# Mutating a minibinder against a bacterial AMP-binding enzyme C-terminal domain-containing protein

Target sequence: MWYVKRKAEKELIKSGGENVYPGEVETVFLTHPQIEECCVIGVPDKTWGEAVKAVCVLTNGSKLSSEEVRDYVGEQIAGFKKPREVIFVQELPYENNQIDRDKVKAKWGG

Starting binder: YKSEIIDILRLFNKVDRDERGPVIRRFLARRRRRRRRSRRSSRDDERFLRKALRLLRLYDEHPDFFRRLARRLA

The predicted pose of the binder on its target:
Amino acid sequence: MWYVKRKAEKELIKSGGENVYPGEVETVFLTHPQIEECCVIGVPDKTWGEAVKAVCVLTNGSKLSSEEVRDYVGEQIAGFKKPREVIFVQELPYENNQIDRDKVKAKWGG
Amino acid sequence: YKSEIIDILRLFNKVDRDERGPVIRRFLARRRRRRRRSRRSSRDDERFLRKALRLLRLYDEHPDFFRRLARRLA
């Protein structure tokens, strides 16, 4: 993987001078049985340059709160990688059978 | 209790890349054998497959992180 490594670097979020790879954070979310899909994005932040935001789709009937998800993820990764915000949406946009991160940013990045 | 997804993460660390698809297929076959549910179980299997395939791609992108995560969740 040269190509795969370059893709991950292009999607890098820089929060407070720290490097956050969306795929690493997404992997942690996806270990939760009630999280169907997840897309992690950087959003503009006055204090940190970028803040980490997660946009998730829950399984049907889930009563999982954003606070519970943040706690679960925060137990598995360094604090600076932990999303400041987690939101739940009905579906994520796809392009070429992959989640379209640019469209997620356009819809929920602000 | 135990998440099949976490079990898959651990097995991805134990096998070579071209063996990881077979790991996913083995879990899918096991789920189908345990089908006490009707057609709804098949829909759940499709969601499981999609999530497992997403994790396979993420492993390719972030192998060191994935390995560390799987060990922590063990």

All structures and changes in binding described here come from computation, not from experiment.

## Round 1

Q: How do L9M in helix 1 and S42A, R47Q and D60R in helix 3 affect the starting binder?

A: The variant ranks higher and becomes the current lead. Met9 rests against target Thr31, which Leu9 only grazed, and this added packing may help. Gln47 trades a salt bridge with target Glu36 for a hydrogen bond, while Leu55 loses target Thr27. Positions 42 and 60 make little or no contact.

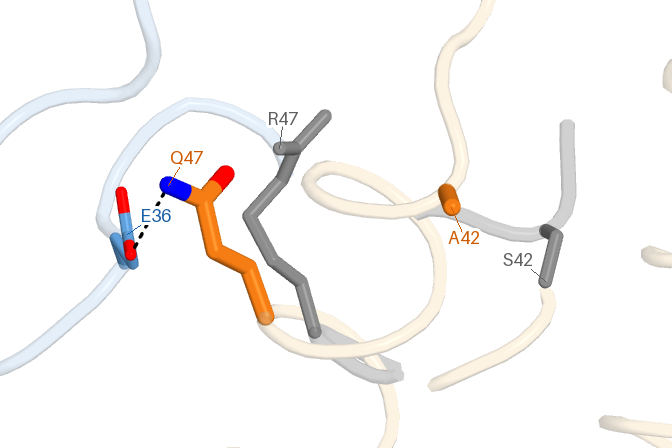
R47Q and S42A with target Glu36, showing old side chains in gray, new ones in orange and the target's in blue. Dashes in these pictures mark polar contacts in a single prediction; the discussion ignores those that don't recur across predictions.

## Round 2

Q: What follows from R39P and R57E in helix 3?

A: The pair is predicted to be beneficial and is kept. Position 39 stays off the target and position 57 still only brushes target Gln98, so the contacts do not explain the gain.

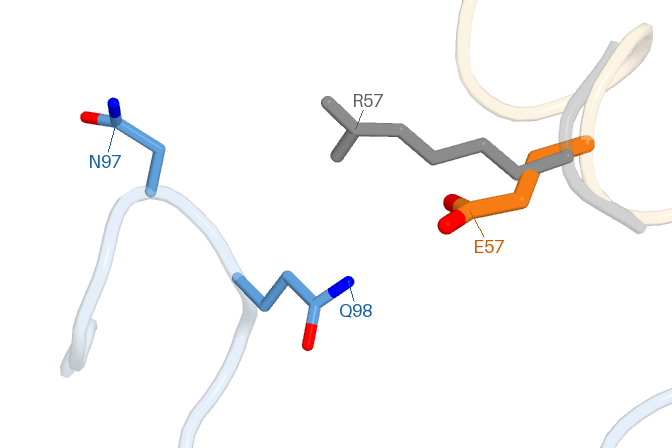
R57E beside target Asn97 and Gln98.

## Round 3

Q: What about I5V in helix 1 with F65M, R72M and L73F in helix 4?

A: Predicted binding is far weaker, with no reliable placement of the binder. In the current lead, Phe65 lies against target Glu24, Val28 and Ile77, and Leu73 against target Thr31. Disturbing that packing may be responsible, though no mutation is isolated.

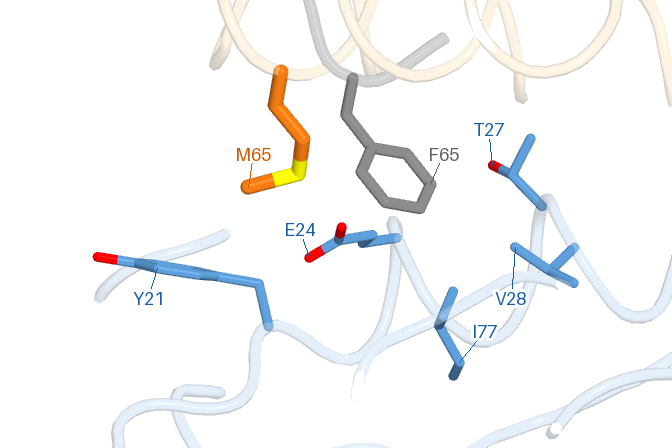
F65M among target Tyr21, Glu24, Thr27, Val28 and Ile77.

## Round 4

Q: How does the binder fare with P22A and V23A in helix 2?

A: It comes out behind in the prediction. Neither position has a lasting target contact before or after, so the cause may lie in the binder's own fold.

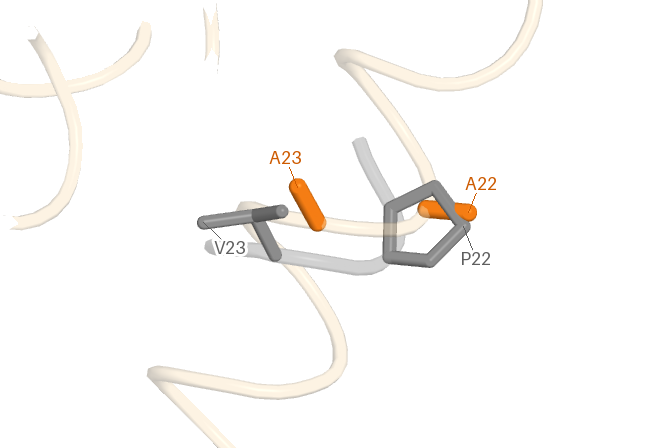
P22A and V23A, with no target residue near enough to draw.

## Round 5

Q: Where do E57A in helix 3 and L73R in helix 4 leave the design?

A: It ranks much lower. Ala57 gives up only a marginal contact. Arg73 hydrogen-bonds to target Tyr72 and Gln76 but loses leucine's packing against target Thr31, suggesting that new polar bonds may not repay lost nonpolar contact.

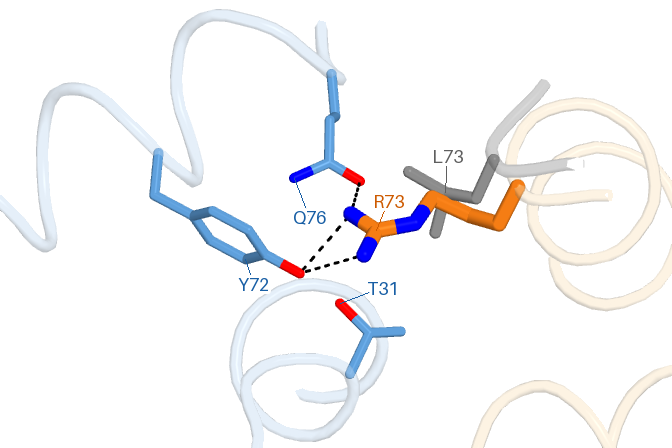
L73R with target Thr31, Tyr72 and Gln76.

## Round 6

Q: L55I and F65M keep both positions hydrophobic. What is their effect?

A: They are predicted to be strongly deleterious. The binder shifts, with Ile55 meeting target Thr27 instead of Leu30. Met65 touches target Tyr21 and Glu24 but leaves Val28 and Ile77. Side-chain shape probably matters here as well as hydrophobicity.

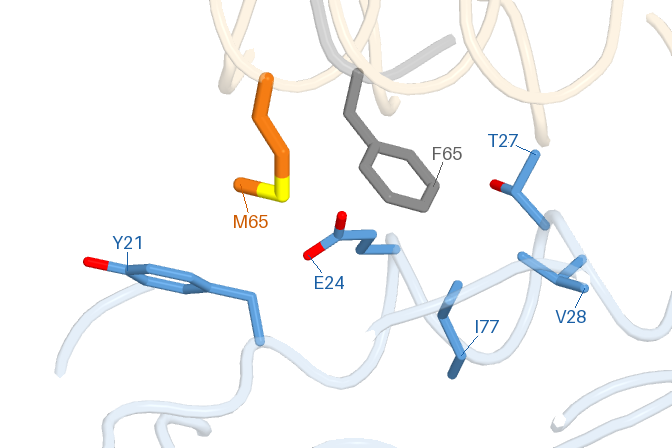
F65M near target Tyr21, Glu24, Val28 and Ile77.

## Round 7

Q: What happens with K51R and L55M in helix 3?

A: The variant falls far behind in the prediction and finds no dependable binding position. Lys51 had hydrogen-bonded to the backbone of target Leu30, His32 and Ile35, an arrangement that arginine's broad, flat tip may not fit. Replacing Leu55, which also touches target Leu30, could contribute.

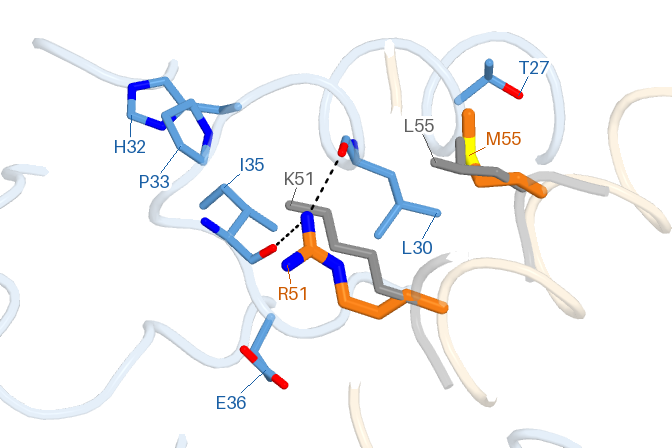
K51R and L55M with target Thr27, Leu30, His32 and Ile35.

## Round 8

Q: How do L58N, E61Y and L69F compare with the current lead?

A: They underperform badly in silico, leaving the complex uncertain. Leu58 had covered target Gly23, Glu26 and Thr27, a role that polar asparagine may fill poorly. The new rings could also crowd target Val4, beside position 61, or Thr27 and Val28, beside position 69.

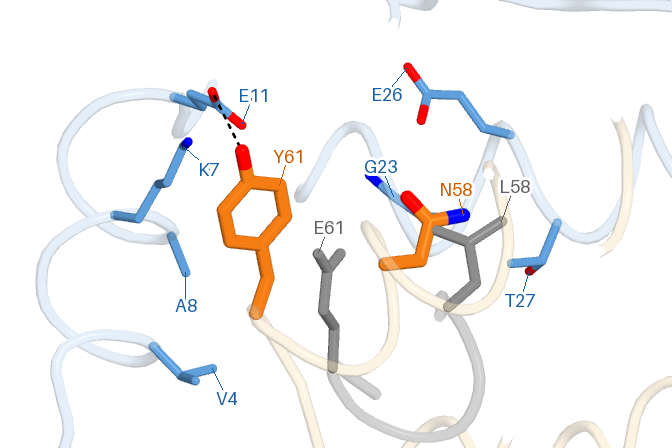
L58N and E61Y with target Val4, Lys7, Gly23, Glu26 and Thr27.

## Round 9

Q: What do E57I in helix 3 and F66L in helix 4 do?

A: Predicted binding is much weaker. Ile57 makes no stable contact, and Leu66 still meets target Thr27. Elsewhere, despite some new contacts, Met9 loses target Thr31 and Arg50 loses its salt bridge to target Glu37. Removing the ring may alter how the helices sit.

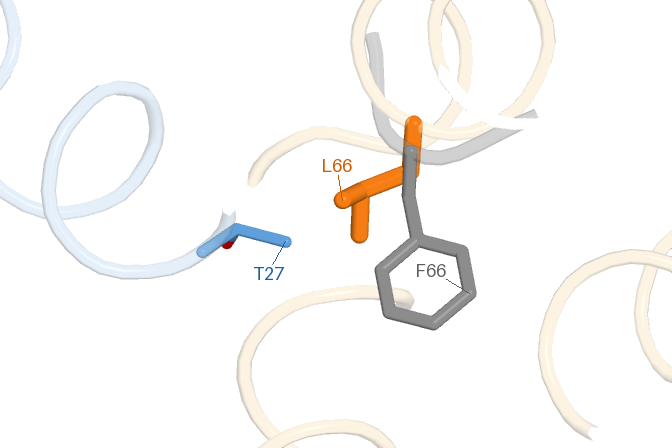
F66L beside target Thr27.

## Round 10

Q: Q47K and K51M move a lysine one turn along helix 3. How does that rank?

A: Far lower, and the binder cannot be placed with confidence. Lys47 might complement target Glu36, but methionine's side chain cannot donate Lys51's hydrogen bonds to the target backbone, which is the likelier problem.

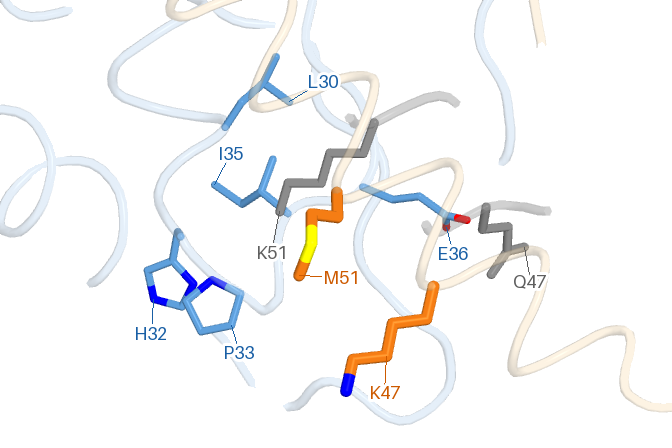
K51M and Q47K overlaid on the earlier design's pose, near target Leu30, His32, Ile35 and Glu36.

## Round 11

Q: What results from L55G, E61Q, L69I and R72S across helices 3 and 4?

A: The set is predicted to be highly deleterious, and no convincing complex emerges. Glycine removes the side chain that met target Leu30 and may loosen the helix. Reshaping Leu69, which lay against target Thr27 and Val28, could add to the loss.

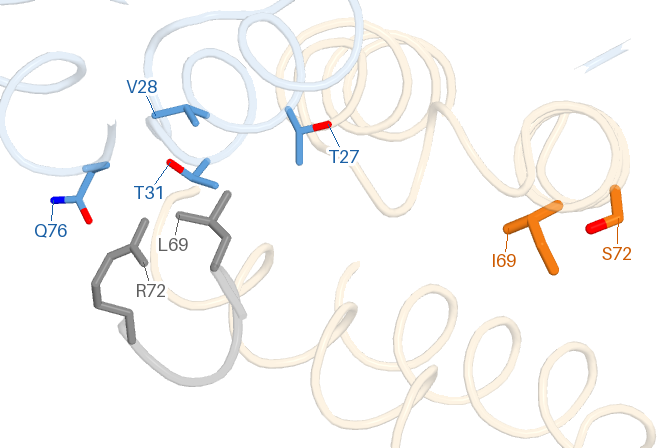
L69I and R72S overlaid on the earlier design's pose, near target Thr27, Val28, Thr31 and Gln76.

## Round 12

Q: How does the design respond to I6M, Q47R, R54K and F65L?

A: It underperforms by a wide margin in silico, with its docking unresolved. Lysine may not reproduce Arg54's salt bridge to target Glu26, and leucine may not span target Val28 and Ile77 as Phe65 does. The individual effects cannot be separated.

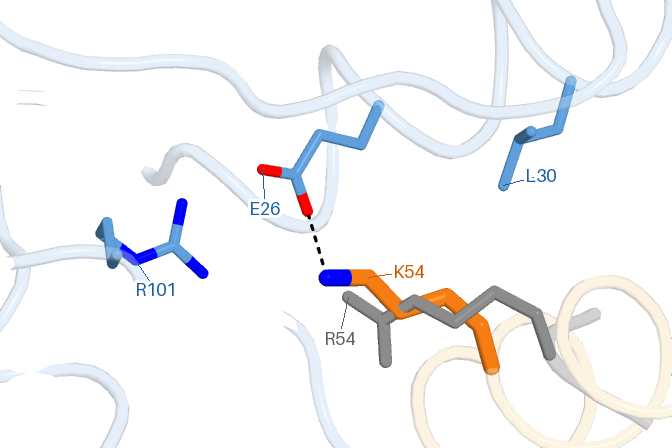
R54K with target Glu26, Leu30 and Arg101.

## Round 13

Q: What if Q47R comes with the loop mutations Y1S and R37P?

A: This variant comes out ahead in the prediction and becomes the current lead. Arg47 leans on target Glu36 as Gln47 did, and neither loop position engages the target. The contacts offer no clear reason, though proline might stiffen its loop.

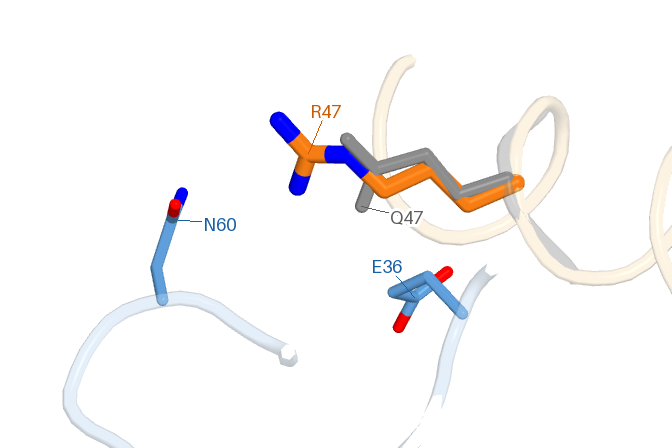
Q47R near target Glu36 and Asn60.

## Round 14

Q: What is the effect of R47Y and R50M in helix 3?

A: Predicted binding weakens sharply, and the binder moves. Tyr47 still touches target Glu36, but Met50 loses the salt bridge to target Glu37 and the hydrogen bond and packing with Tyr94. This acidic strand appears to favor a positively charged partner.

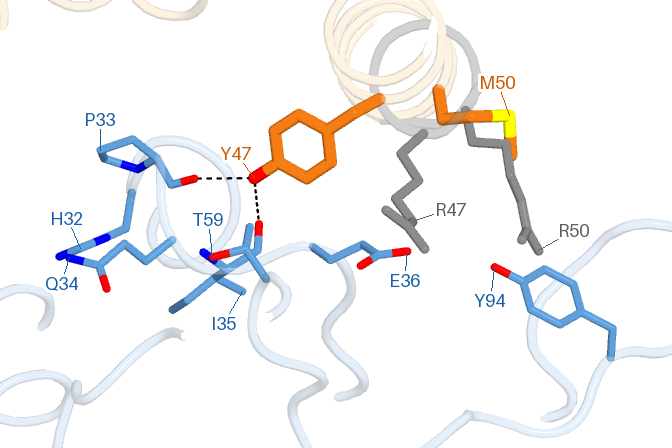
R47Y and R50M with target Ile35, Glu36 and Tyr94.

## Round 15

Q: How do K51S and R54K, a helical turn apart, fare?

A: The pair ranks far lower and yields no trustworthy pose. Serine is probably too short to reach the target backbone as Lys51 does. R54K may also cost something, but it has not been tried alone.

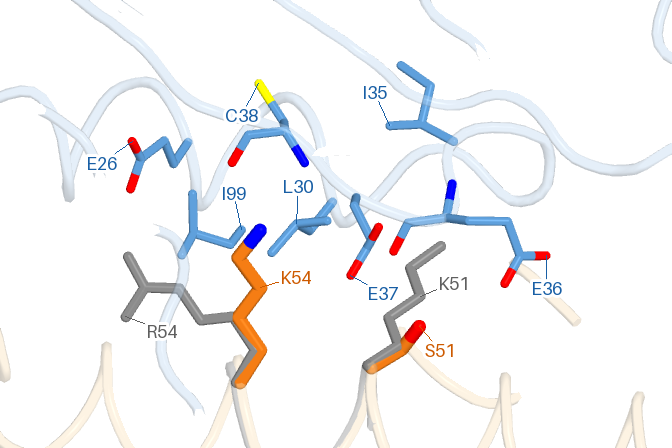
R54K and K51S overlaid on the earlier design's pose, near target Glu26, Leu30, Ile35 and Cys38.

## Round 16

Q: What comes of R17E in helix 2 and R72H in helix 4?

A: The variant outperforms the current lead in silico and replaces it. Position 17 remains off the interface, and His72 gives up arginine's hydrogen bond to the backbone of target Gln76. That bond seems dispensable, but the contacts leave the gain unexplained.

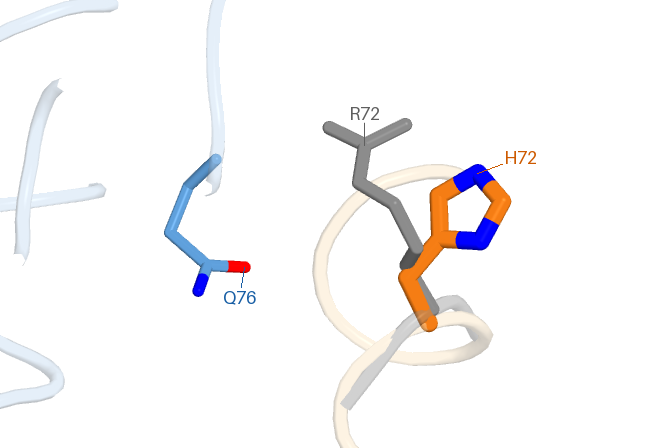
R72H beside target Gln76.

## What the predictions favor

The best design, from round 16, ranks far above the start. It carries Y1S, L9M, R17E, R37P, R39P, S42A, R57E, D60R and R72H, with position 47 back to arginine.

Final binder: SKSEIIDIMRLFNKVDEDERGPVIRRFLARRRRRRRPSPRSARDDERFLRKALRLLELYREHPDFFRRLARHLA

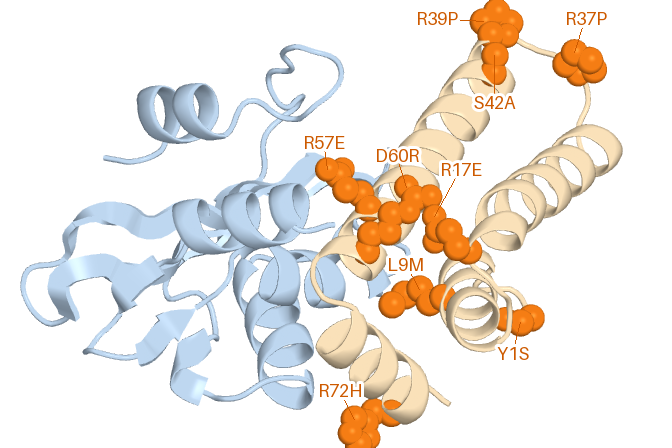
The final complex, with the target in pale blue, the binder in pale orange and side chains that differ from the start as orange spheres.

The predictions favor preserving the binding face of helices 3 and 4, since the retained mutations lie at its edge or away from it. Its polar part calls for long, positive side chains: Lys51 for the backbone of target Leu30, His32 and Ile35, Arg50 for target Glu37, and Arg54 for target Glu26. Position 47 accepts glutamine or arginine.

Against the target's helical surface, the favored binder residues are leucines at 55, 58, 69 and 73 and phenylalanines at 65 and 66, with Met9 and His62 alongside. The changes to avoid are replacing Lys51, removing the charge facing the acidic strand, and reshaping these leucines and phenylalanines, even conservatively. Because the mutations come in groups, each preference remains an inference.